Scientist: The target is a hemerythrin family protein from Bacteroidia: MIVKWTEELTVKNEKLDAEHQKWIQILNNFYEGLRDNKPKESLLELIQEMYDYTKYHFASEEEYMKSVNYPRLAEHQEKHRYFEGRIKEFYDRINDGKLVVSLEVTNFLKTWLINHIKGEDQQYSAHKG

The starting minibinder is: SHNVSPAARRLIVPIADKMIEELLKYGIDDPETREPHFEVLARHFIRDNPGKIEKYFPGMTNDQIVDEFLEVYREIMRARQ

Backbone model:
């Protein structure tokens, strides 16, 4: 396991917290696949699952932010589109790269995901519409 | 931790040092993230080198061998402080 859910990560929204936990689970599955020397096909399926779930989760977050009239929605959406684009690039990098390139991917995913939840997501959580 | 032979330790030290340098080269430098990624490298080494494992770590499980790699990793990181 590379990331553990803790209560520090809550955005005080039961649905979005559950989505963050599932997101973390998919990342941990990818890390464990690397640790356990899974075939590249299995790792690429996990990156595809990560991409698909990221799009689902970001749509869910953006819908919530709209519902509370969050004033910095467009800025937050730009960060979401950036991350989606980066995950899309990882498929080819993992497929073509050596093991350390896949570790670079897990490091980026973990760092971005945690910093986004602790940073930007806390801002919409604290917003009073 | 498990006690390994001096020969096994002489094998681990330069390998672990090189693994750490590679992680740092690729920007994996946060201690919370670096150690789990070192474990991945150690497990792949164990799987890729069955002859060395049989020779230097007889009767040890993969998890026990990984623990020895992690102990050496931690010693190296402390020495670099």
């Amino acid at each position: 396991m590379i990331v553990k859910w803790t209560e520090e990560l809550t955005v005080k929204n039961e649905k979005l917290d559950a989505e963050h936990q599932k997101w973390i689970q998919i990342l941990n599955n990818f890390y464990e696949g690397l640790r356990d020397n899974k075939p590249k096909e299995s790792l690429l399926e996990l990156i595809q699952e990560m991409y698909d779930y990221t799009k689902y989760h970001f749509a869910s977050e953006e819908e919530y932010m709209k519902s509370v009239n969050y004033p910095r929605l467009a800025e937050h959406q730009e960060k979401h589109r950036y991350f989606e684009g980066r995950i899309k690039e990882f498929y080819d990098r993992i497929n073509d790269g050596k093991l350390v390139v896949s570790l670079e991917v897990t490091n980026f995913l973990k760092t971005w995901l945690i910093n986004h939840i602790k940073g930007e997501d806390q801002q919409y959580s604290a917003h009073k519409g | 931790s498990h006690n390994v032979s001096p020969a096994a330790r002489r094998l681990i030290v330069p390998i672990a040092d090189k693994m750490i340098e590679e992680l740092l080269k690729y920007g994996i430098d946060d201690p919370e993230t670096r150690e789990p990624h070192f474990e991945v490298l150690a497990r792949h080494f164990i799987r890729d080198n069955p002859g060395k494992i049989e020779k230097y770590f007889p009767g040890m499980t993969n998890d026990q061998i990984v623990d020895e790699f992690l102990e050496v990793y931690r010693e190296i990181m402390r020495a670099r402080q």

Where do they meet?

Colleague: Every structure and outcome here is computed, with no measurement behind it. The binder lays helix 2 across a largely nonpolar patch formed by target I2, Y31, L34, L99 and L103. Binder helix 1 and the following loop reach target V100, E104 and N107, while target R35 and K110 put positive charges around the edge.

Scientist: With the starting design as the template, what does Y26M/R43Q do?

Colleague: Binder Y26 rests on target V100, and binder R43 lies against target R35 despite their like charges. The mutant ranks lower. Methionine reaches target V100, L103 and E104, and glutamine still touches target R35, but binder V40 and L41 lose target L99. That loss may outweigh the gains, though neither mutation can be blamed alone.

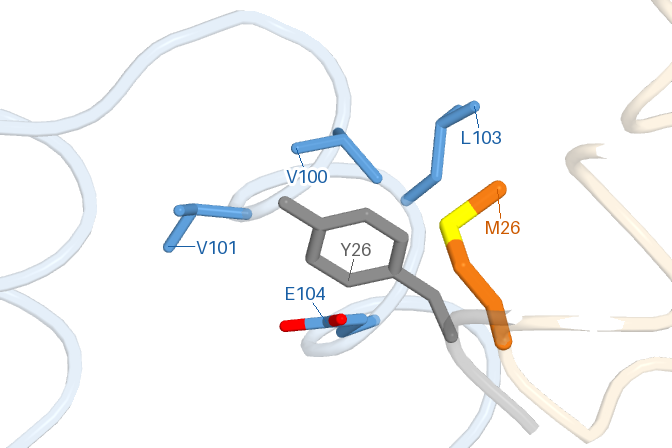
Y26M beside target V100, V101, L103 and E104, with the old side chain gray, the new one orange and target residues blue. Here and below, any dashes link polar atoms that lie close in one sampled model; the discussion ignores those that don't recur across predictions.

Scientist: What about N62D?

Colleague: Binder N62, in helix 4, has no lasting contact with the target, and the ranking is essentially unchanged. Aspartate makes none either, which probably explains it. A hydrogen bond appears between the binder's G27 backbone and target N107, without evident benefit.

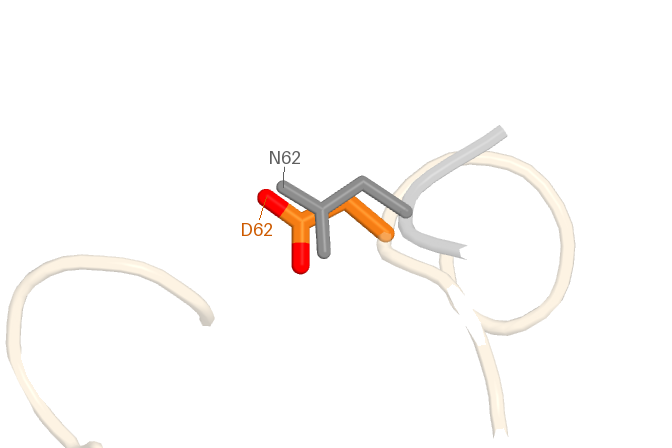
N62D, with no target residue near enough to show.

Scientist: And R43K?

Colleague: Replacing the arginine next to target R35 makes the modelled interaction weaker. Lysine adds a salt bridge to target D36 but keeps a positive charge near R35, and binder H37 loses contact with target N107. The contacts don't clearly account for the decline.

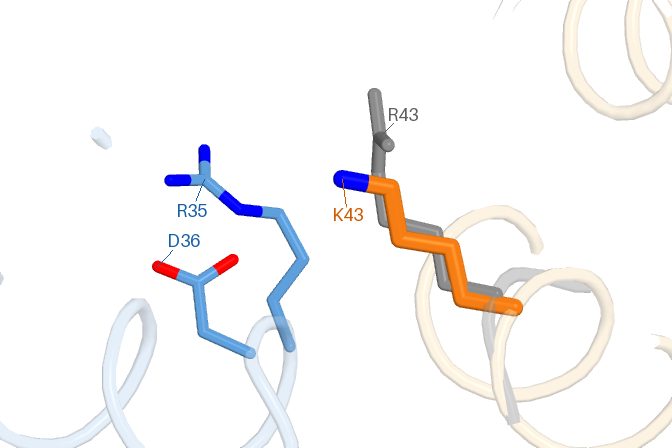
R43K near target R35 and D36.

Scientist: How does Y26H/E39D fare?

Colleague: Binder Y26 touches target V100, while E39, in helix 2, only grazes target Y31 and R35. This mutant ranks better and becomes the template. Histidine contacts both target V100 and E104, and aspartate forms a salt bridge with target R35. The shorter acid may place its charge more suitably, but either mutation could be responsible.

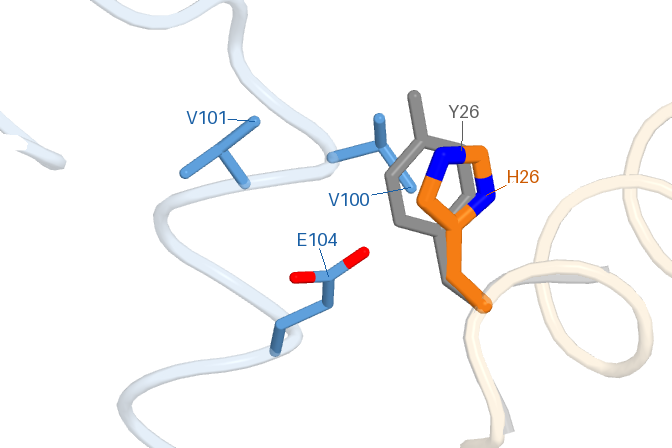
Y26H with target V100, V101 and E104.

Scientist: From there, what happens with D39S/R47K?

Colleague: Binder D39 holds that salt bridge, and R47 leans on target D36 and N37. Computed binding goes down. Serine just brushes target Y31, lysine retains only target N37, and binder D30 loses its bridge to target K110. Lost charge pairing is a plausible cause.

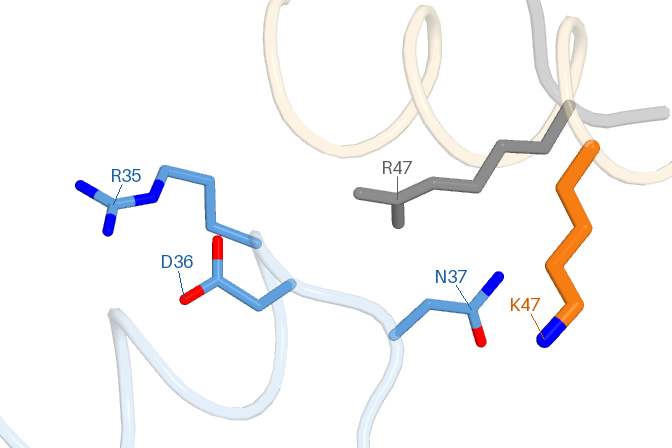
R47K alongside target R35, D36 and N37.

Scientist: What does L23F/P36Y do?

Colleague: Binder L23, in helix 1, scarcely reaches target L103. Binder P36, in helix 2, sits against target I2 and Y31, with a backbone hydrogen bond to Y31. The mutant ranks far worse, and no reliable bound arrangement emerges. Either aromatic ring might be too bulky for its place.

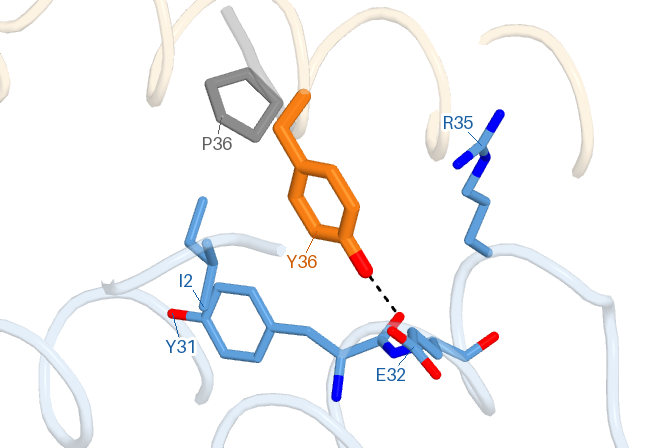
P36Y among target I2, Y31, E32 and R35.

Scientist: And L41K/R43Q?

Colleague: Binder L41 nestles against target L99 and L103, and R43 adjoins target R35. The modelled interaction gets much weaker, leaving the binder's placement uncertain. Putting a charged lysine against leucines is probably costly, although the effect of R43Q isn't separated out.

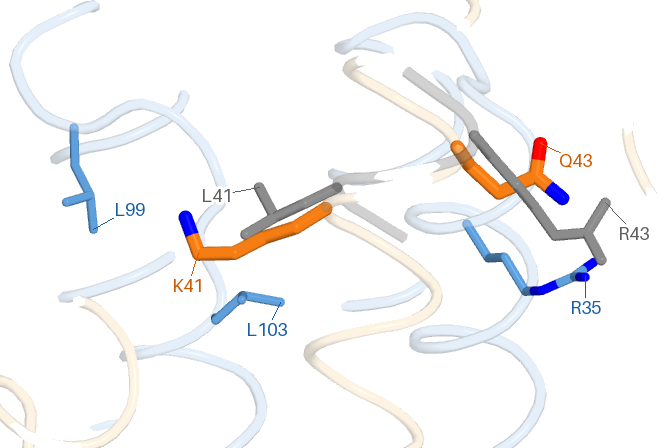
L41K/R43Q with target R35, L99 and L103.

Scientist: What about H37N?

Colleague: In the template, binder H37 touches target I2 and L103 and hydrogen bonds to target T106 and the L103 backbone. The mutant ranks lower. Asparagine keeps only the packing against L103, suggesting that it is too small to fill the space or reach those bonding partners.

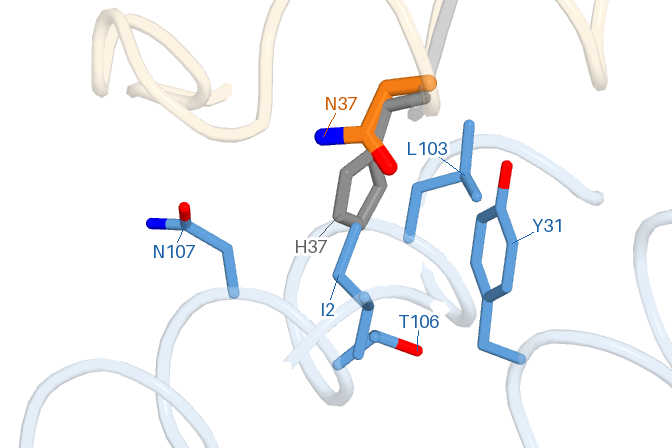
H37N amid target I2, Y31, L103, T106 and N107.

Scientist: How does H26K/I28Y compare?

Colleague: Binder H26 meets target V100 and E104, and I28, in the loop, meets target L103 and N107. Computed binding drops sharply, with no trustworthy model of the complex. Tyrosine may crowd the loop, or lysine may fit less well than the histidine ring, but there are no dependable contacts to decide it.

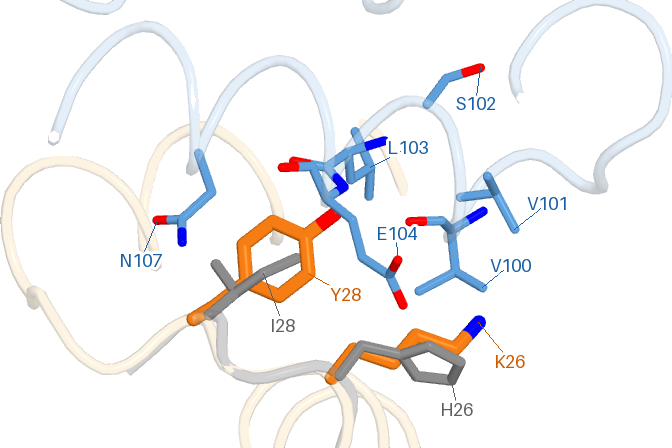
H26K/I28Y laid onto the template's pose, beside target V100, V101, S102, L103, E104 and N107.

Scientist: What happens with E32L?

Colleague: Binder E32, early in helix 2, forms a salt bridge with target K110. The mutant ranks about the same, so the template stays. Leucine hardly reaches K110, implying that this bridge adds little, perhaps because water competes for charges at the rim.

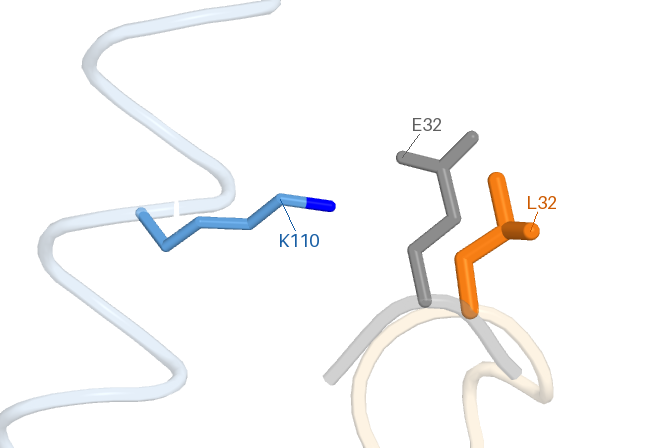
E32L next to target K110.

Scientist: And H44N?

Colleague: Binder H44 hydrogen bonds to the backbone of target L34 and touches target N37 and L99. Computed binding holds roughly level, and the mutation isn't kept. Asparagine retains only L99, while binder R47 gains a hydrogen bond to target N37, which may compensate.

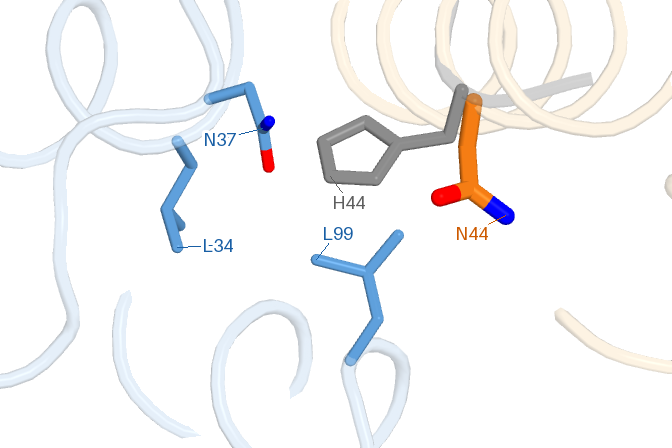
H44N near target L34, N37 and L99.

Scientist: What does P36E do?

Colleague: It replaces the proline resting on target I2 and Y31, and the modelled interaction gets weaker. Glutamate keeps I2 and the backbone hydrogen bond but no longer packs against Y31. Binder D30 and E32 also lose their bridges to target K110, which bonds to binder T33 instead. A charged side chain probably suits this nonpolar spot poorly.

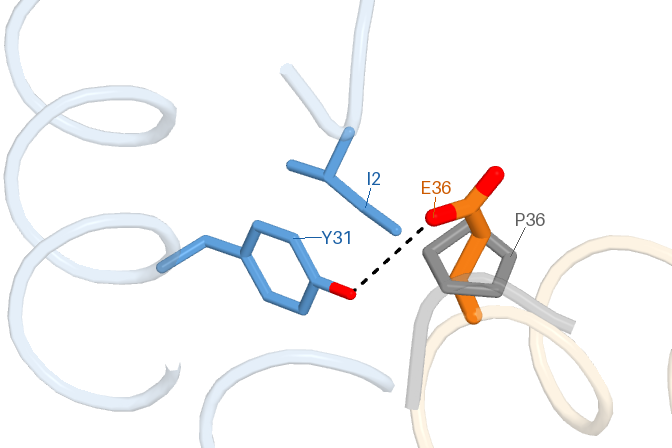
P36E beside target I2 and Y31.

Scientist: How about V40T?

Colleague: Binder V40 is surrounded by target Y31, L34, R35, L99 and L103. The mutant ranks far lower, and its docking can't be predicted with confidence. Threonine is nearly valine's size but swaps a methyl for a hydroxyl, so the likely cost is burying a polar group in the middle of the patch.

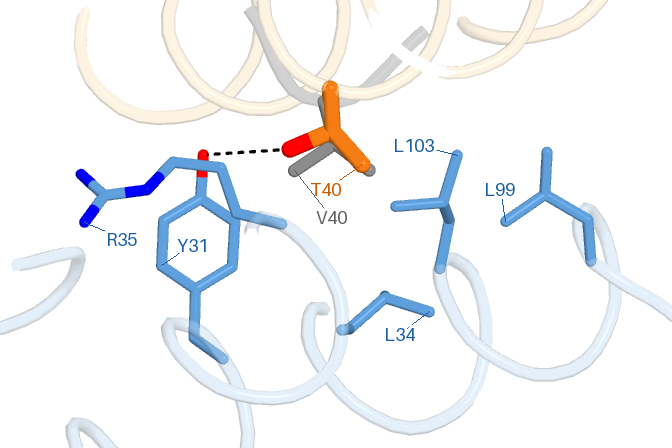
V40T among target Y31, L34, R35, L99 and L103.

Scientist: And H26F?

Colleague: Binder H26 lies against target V100 and E104. With this change, computed binding goes down. Phenylalanine touches only V100, as the original tyrosine did. A smaller ring capable of hydrogen bonding seems a better neighbor for the acidic E104.

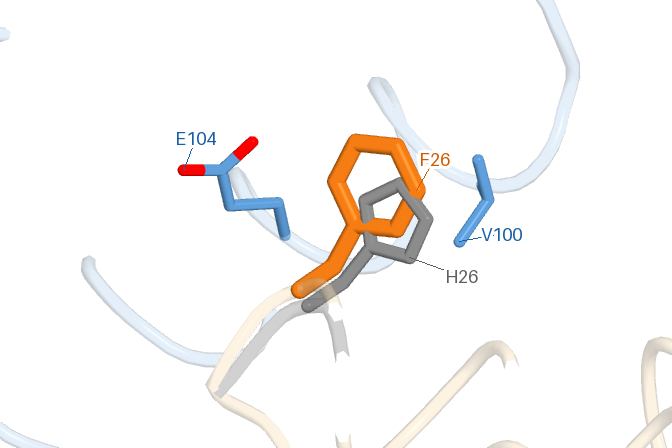
H26F with target V100 and E104.

Scientist: What comes of P36L/D63E?

Colleague: Binder P36 contacts target I2 and Y31, whereas D63, in helix 4, has no regular target partner. The mutant ranks higher and is the new template. Leucine keeps proline's packing and backbone hydrogen bond, E63 stays out of contact, and binder H37 gains target Y31. Leucine's nonpolar bulk is the likelier contributor, though it isn't isolated. Target K110 trades its salt bridges for a bond to binder T33, just as with P36E, so that trade alone probably doesn't explain either result.

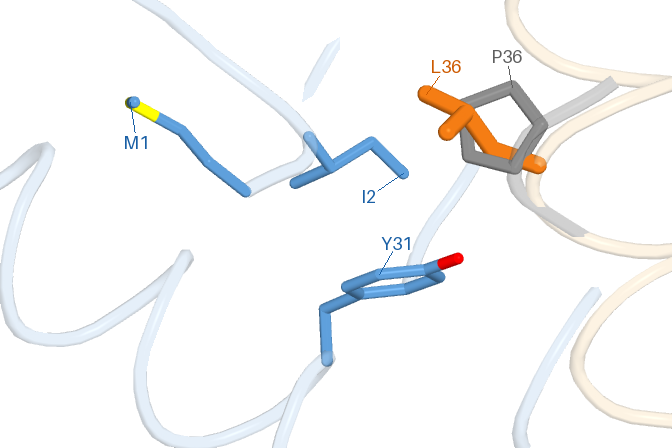
P36L near target M1, I2 and Y31.

Scientist: On that template, what does H37F do?

Colleague: Binder H37 now touches target Y31, L103 and T106 and hydrogen bonds to the L103 backbone. The modelled interaction gets stronger, and the mutation is carried forward. Phenylalanine gives up the hydrogen bond, keeps the packing and extends it to target I2 and N107, although binder I28 loses target L103. Filling this space with a nonpolar ring appears to be worth more than the bond.

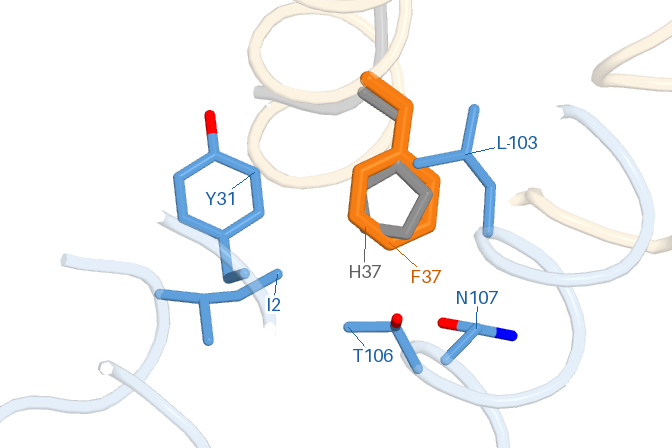
H37F amid target I2, Y31, L103, T106 and N107.

Scientist: What about D39Q/R43W?

Colleague: Both binder residues engage target R35, D39 through a salt bridge and R43 by lying against it. This mutant ranks worse. Neither replacement maintains a target contact, binder L36 loses target Y31, and binder V40 loses target L34. Releasing R35 may loosen this side of the helix, though each mutation's share is unknown.

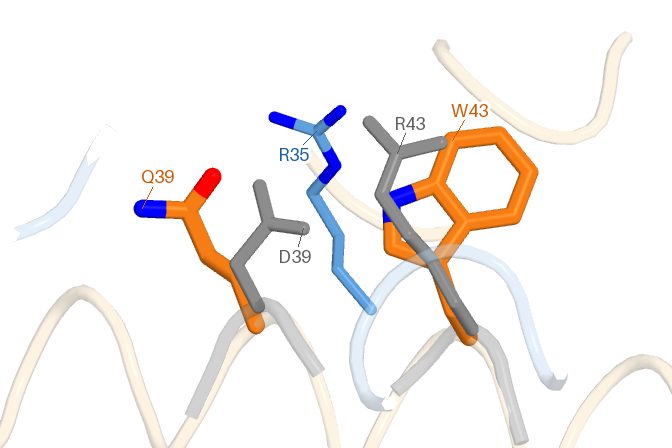
D39Q/R43W beside target R35.

Scientist: And V40D/R47A?

Colleague: Binder V40 occupies the center of the nonpolar patch, and R47 touches target N37. Computed binding falls steeply. Aspartate hydrogen bonds to target Y31 and pairs with target R35, but abandons target L34, L99 and L103. Binder D39 loses its own bridge to R35, and alanine makes no lasting contact. Taken with V40T, this suggests that polar contacts can't replace valine's packing, although R47A may contribute.

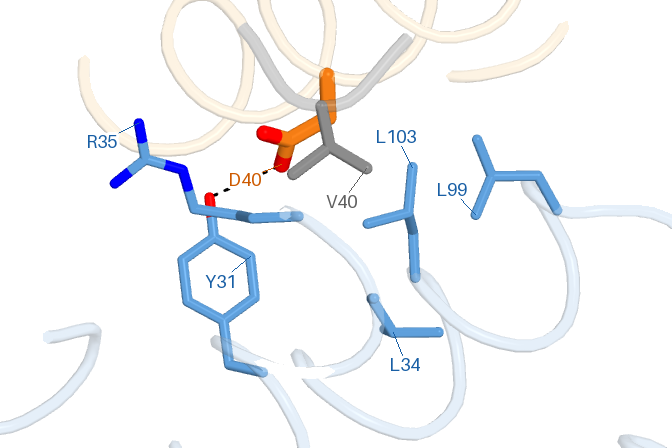
V40D among target Y31, L34, R35, L99 and L103.

Scientist: Which design is best overall?

Colleague: The one carrying Y26H/P36L/H37F/E39D/D63E. It ranks far better than the start and has a confidently predicted interface, in which binder H26 hydrogen bonds to target E104, and binder D30 and T33 both engage target K110. Its sequence is: SHNVSPAARRLIVPIADKMIEELLKHGIDDPETRELFFDVLARHFIRDNPGKIEKYFPGMTNEQIVDEFLEVYREIMRARQ

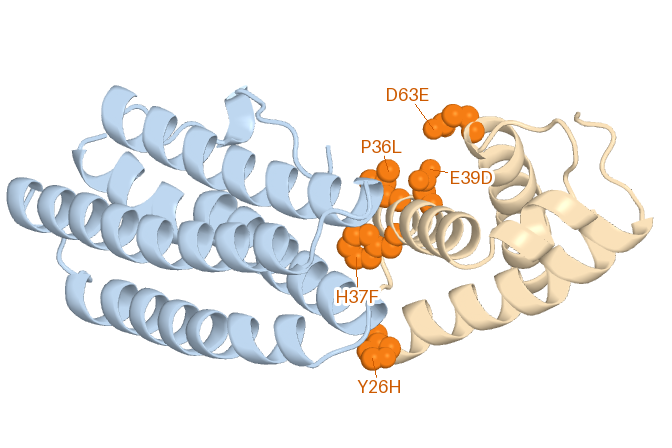
The whole final complex, with the target pale blue, the binder pale orange and side chains that differ from the start as orange spheres.

Scientist: So what does this target want from a binder?

Colleague: The predictions favor a nonpolar face on binder helix 2. That means valine at 40 amid target Y31, L34, L99 and L103, phenylalanine at 37 spanning target I2, Y31, L103, T106 and N107, and probably leucines at 36 and 41. Around that core, they favor histidine at binder position 26 beside target E104 and aspartate at 39 facing target R35, though the evidence for aspartate comes from paired mutations. Binder R43 ranks above lysine, and no mutant replacing it improves on its template, despite the like charge nearby. Binder E32, H44 and N62 tolerate the replacements tried.

The predictions argue most against polarity at binder position 40. They also disfavor a small polar residue at 37, an acid at 36 and phenylalanine at 26, and paired mutations cast suspicion on lysine at 41 and tyrosine at 28 or 36. Above all, avoid trading the core's nonpolar packing for a new hydrogen bond or salt bridge.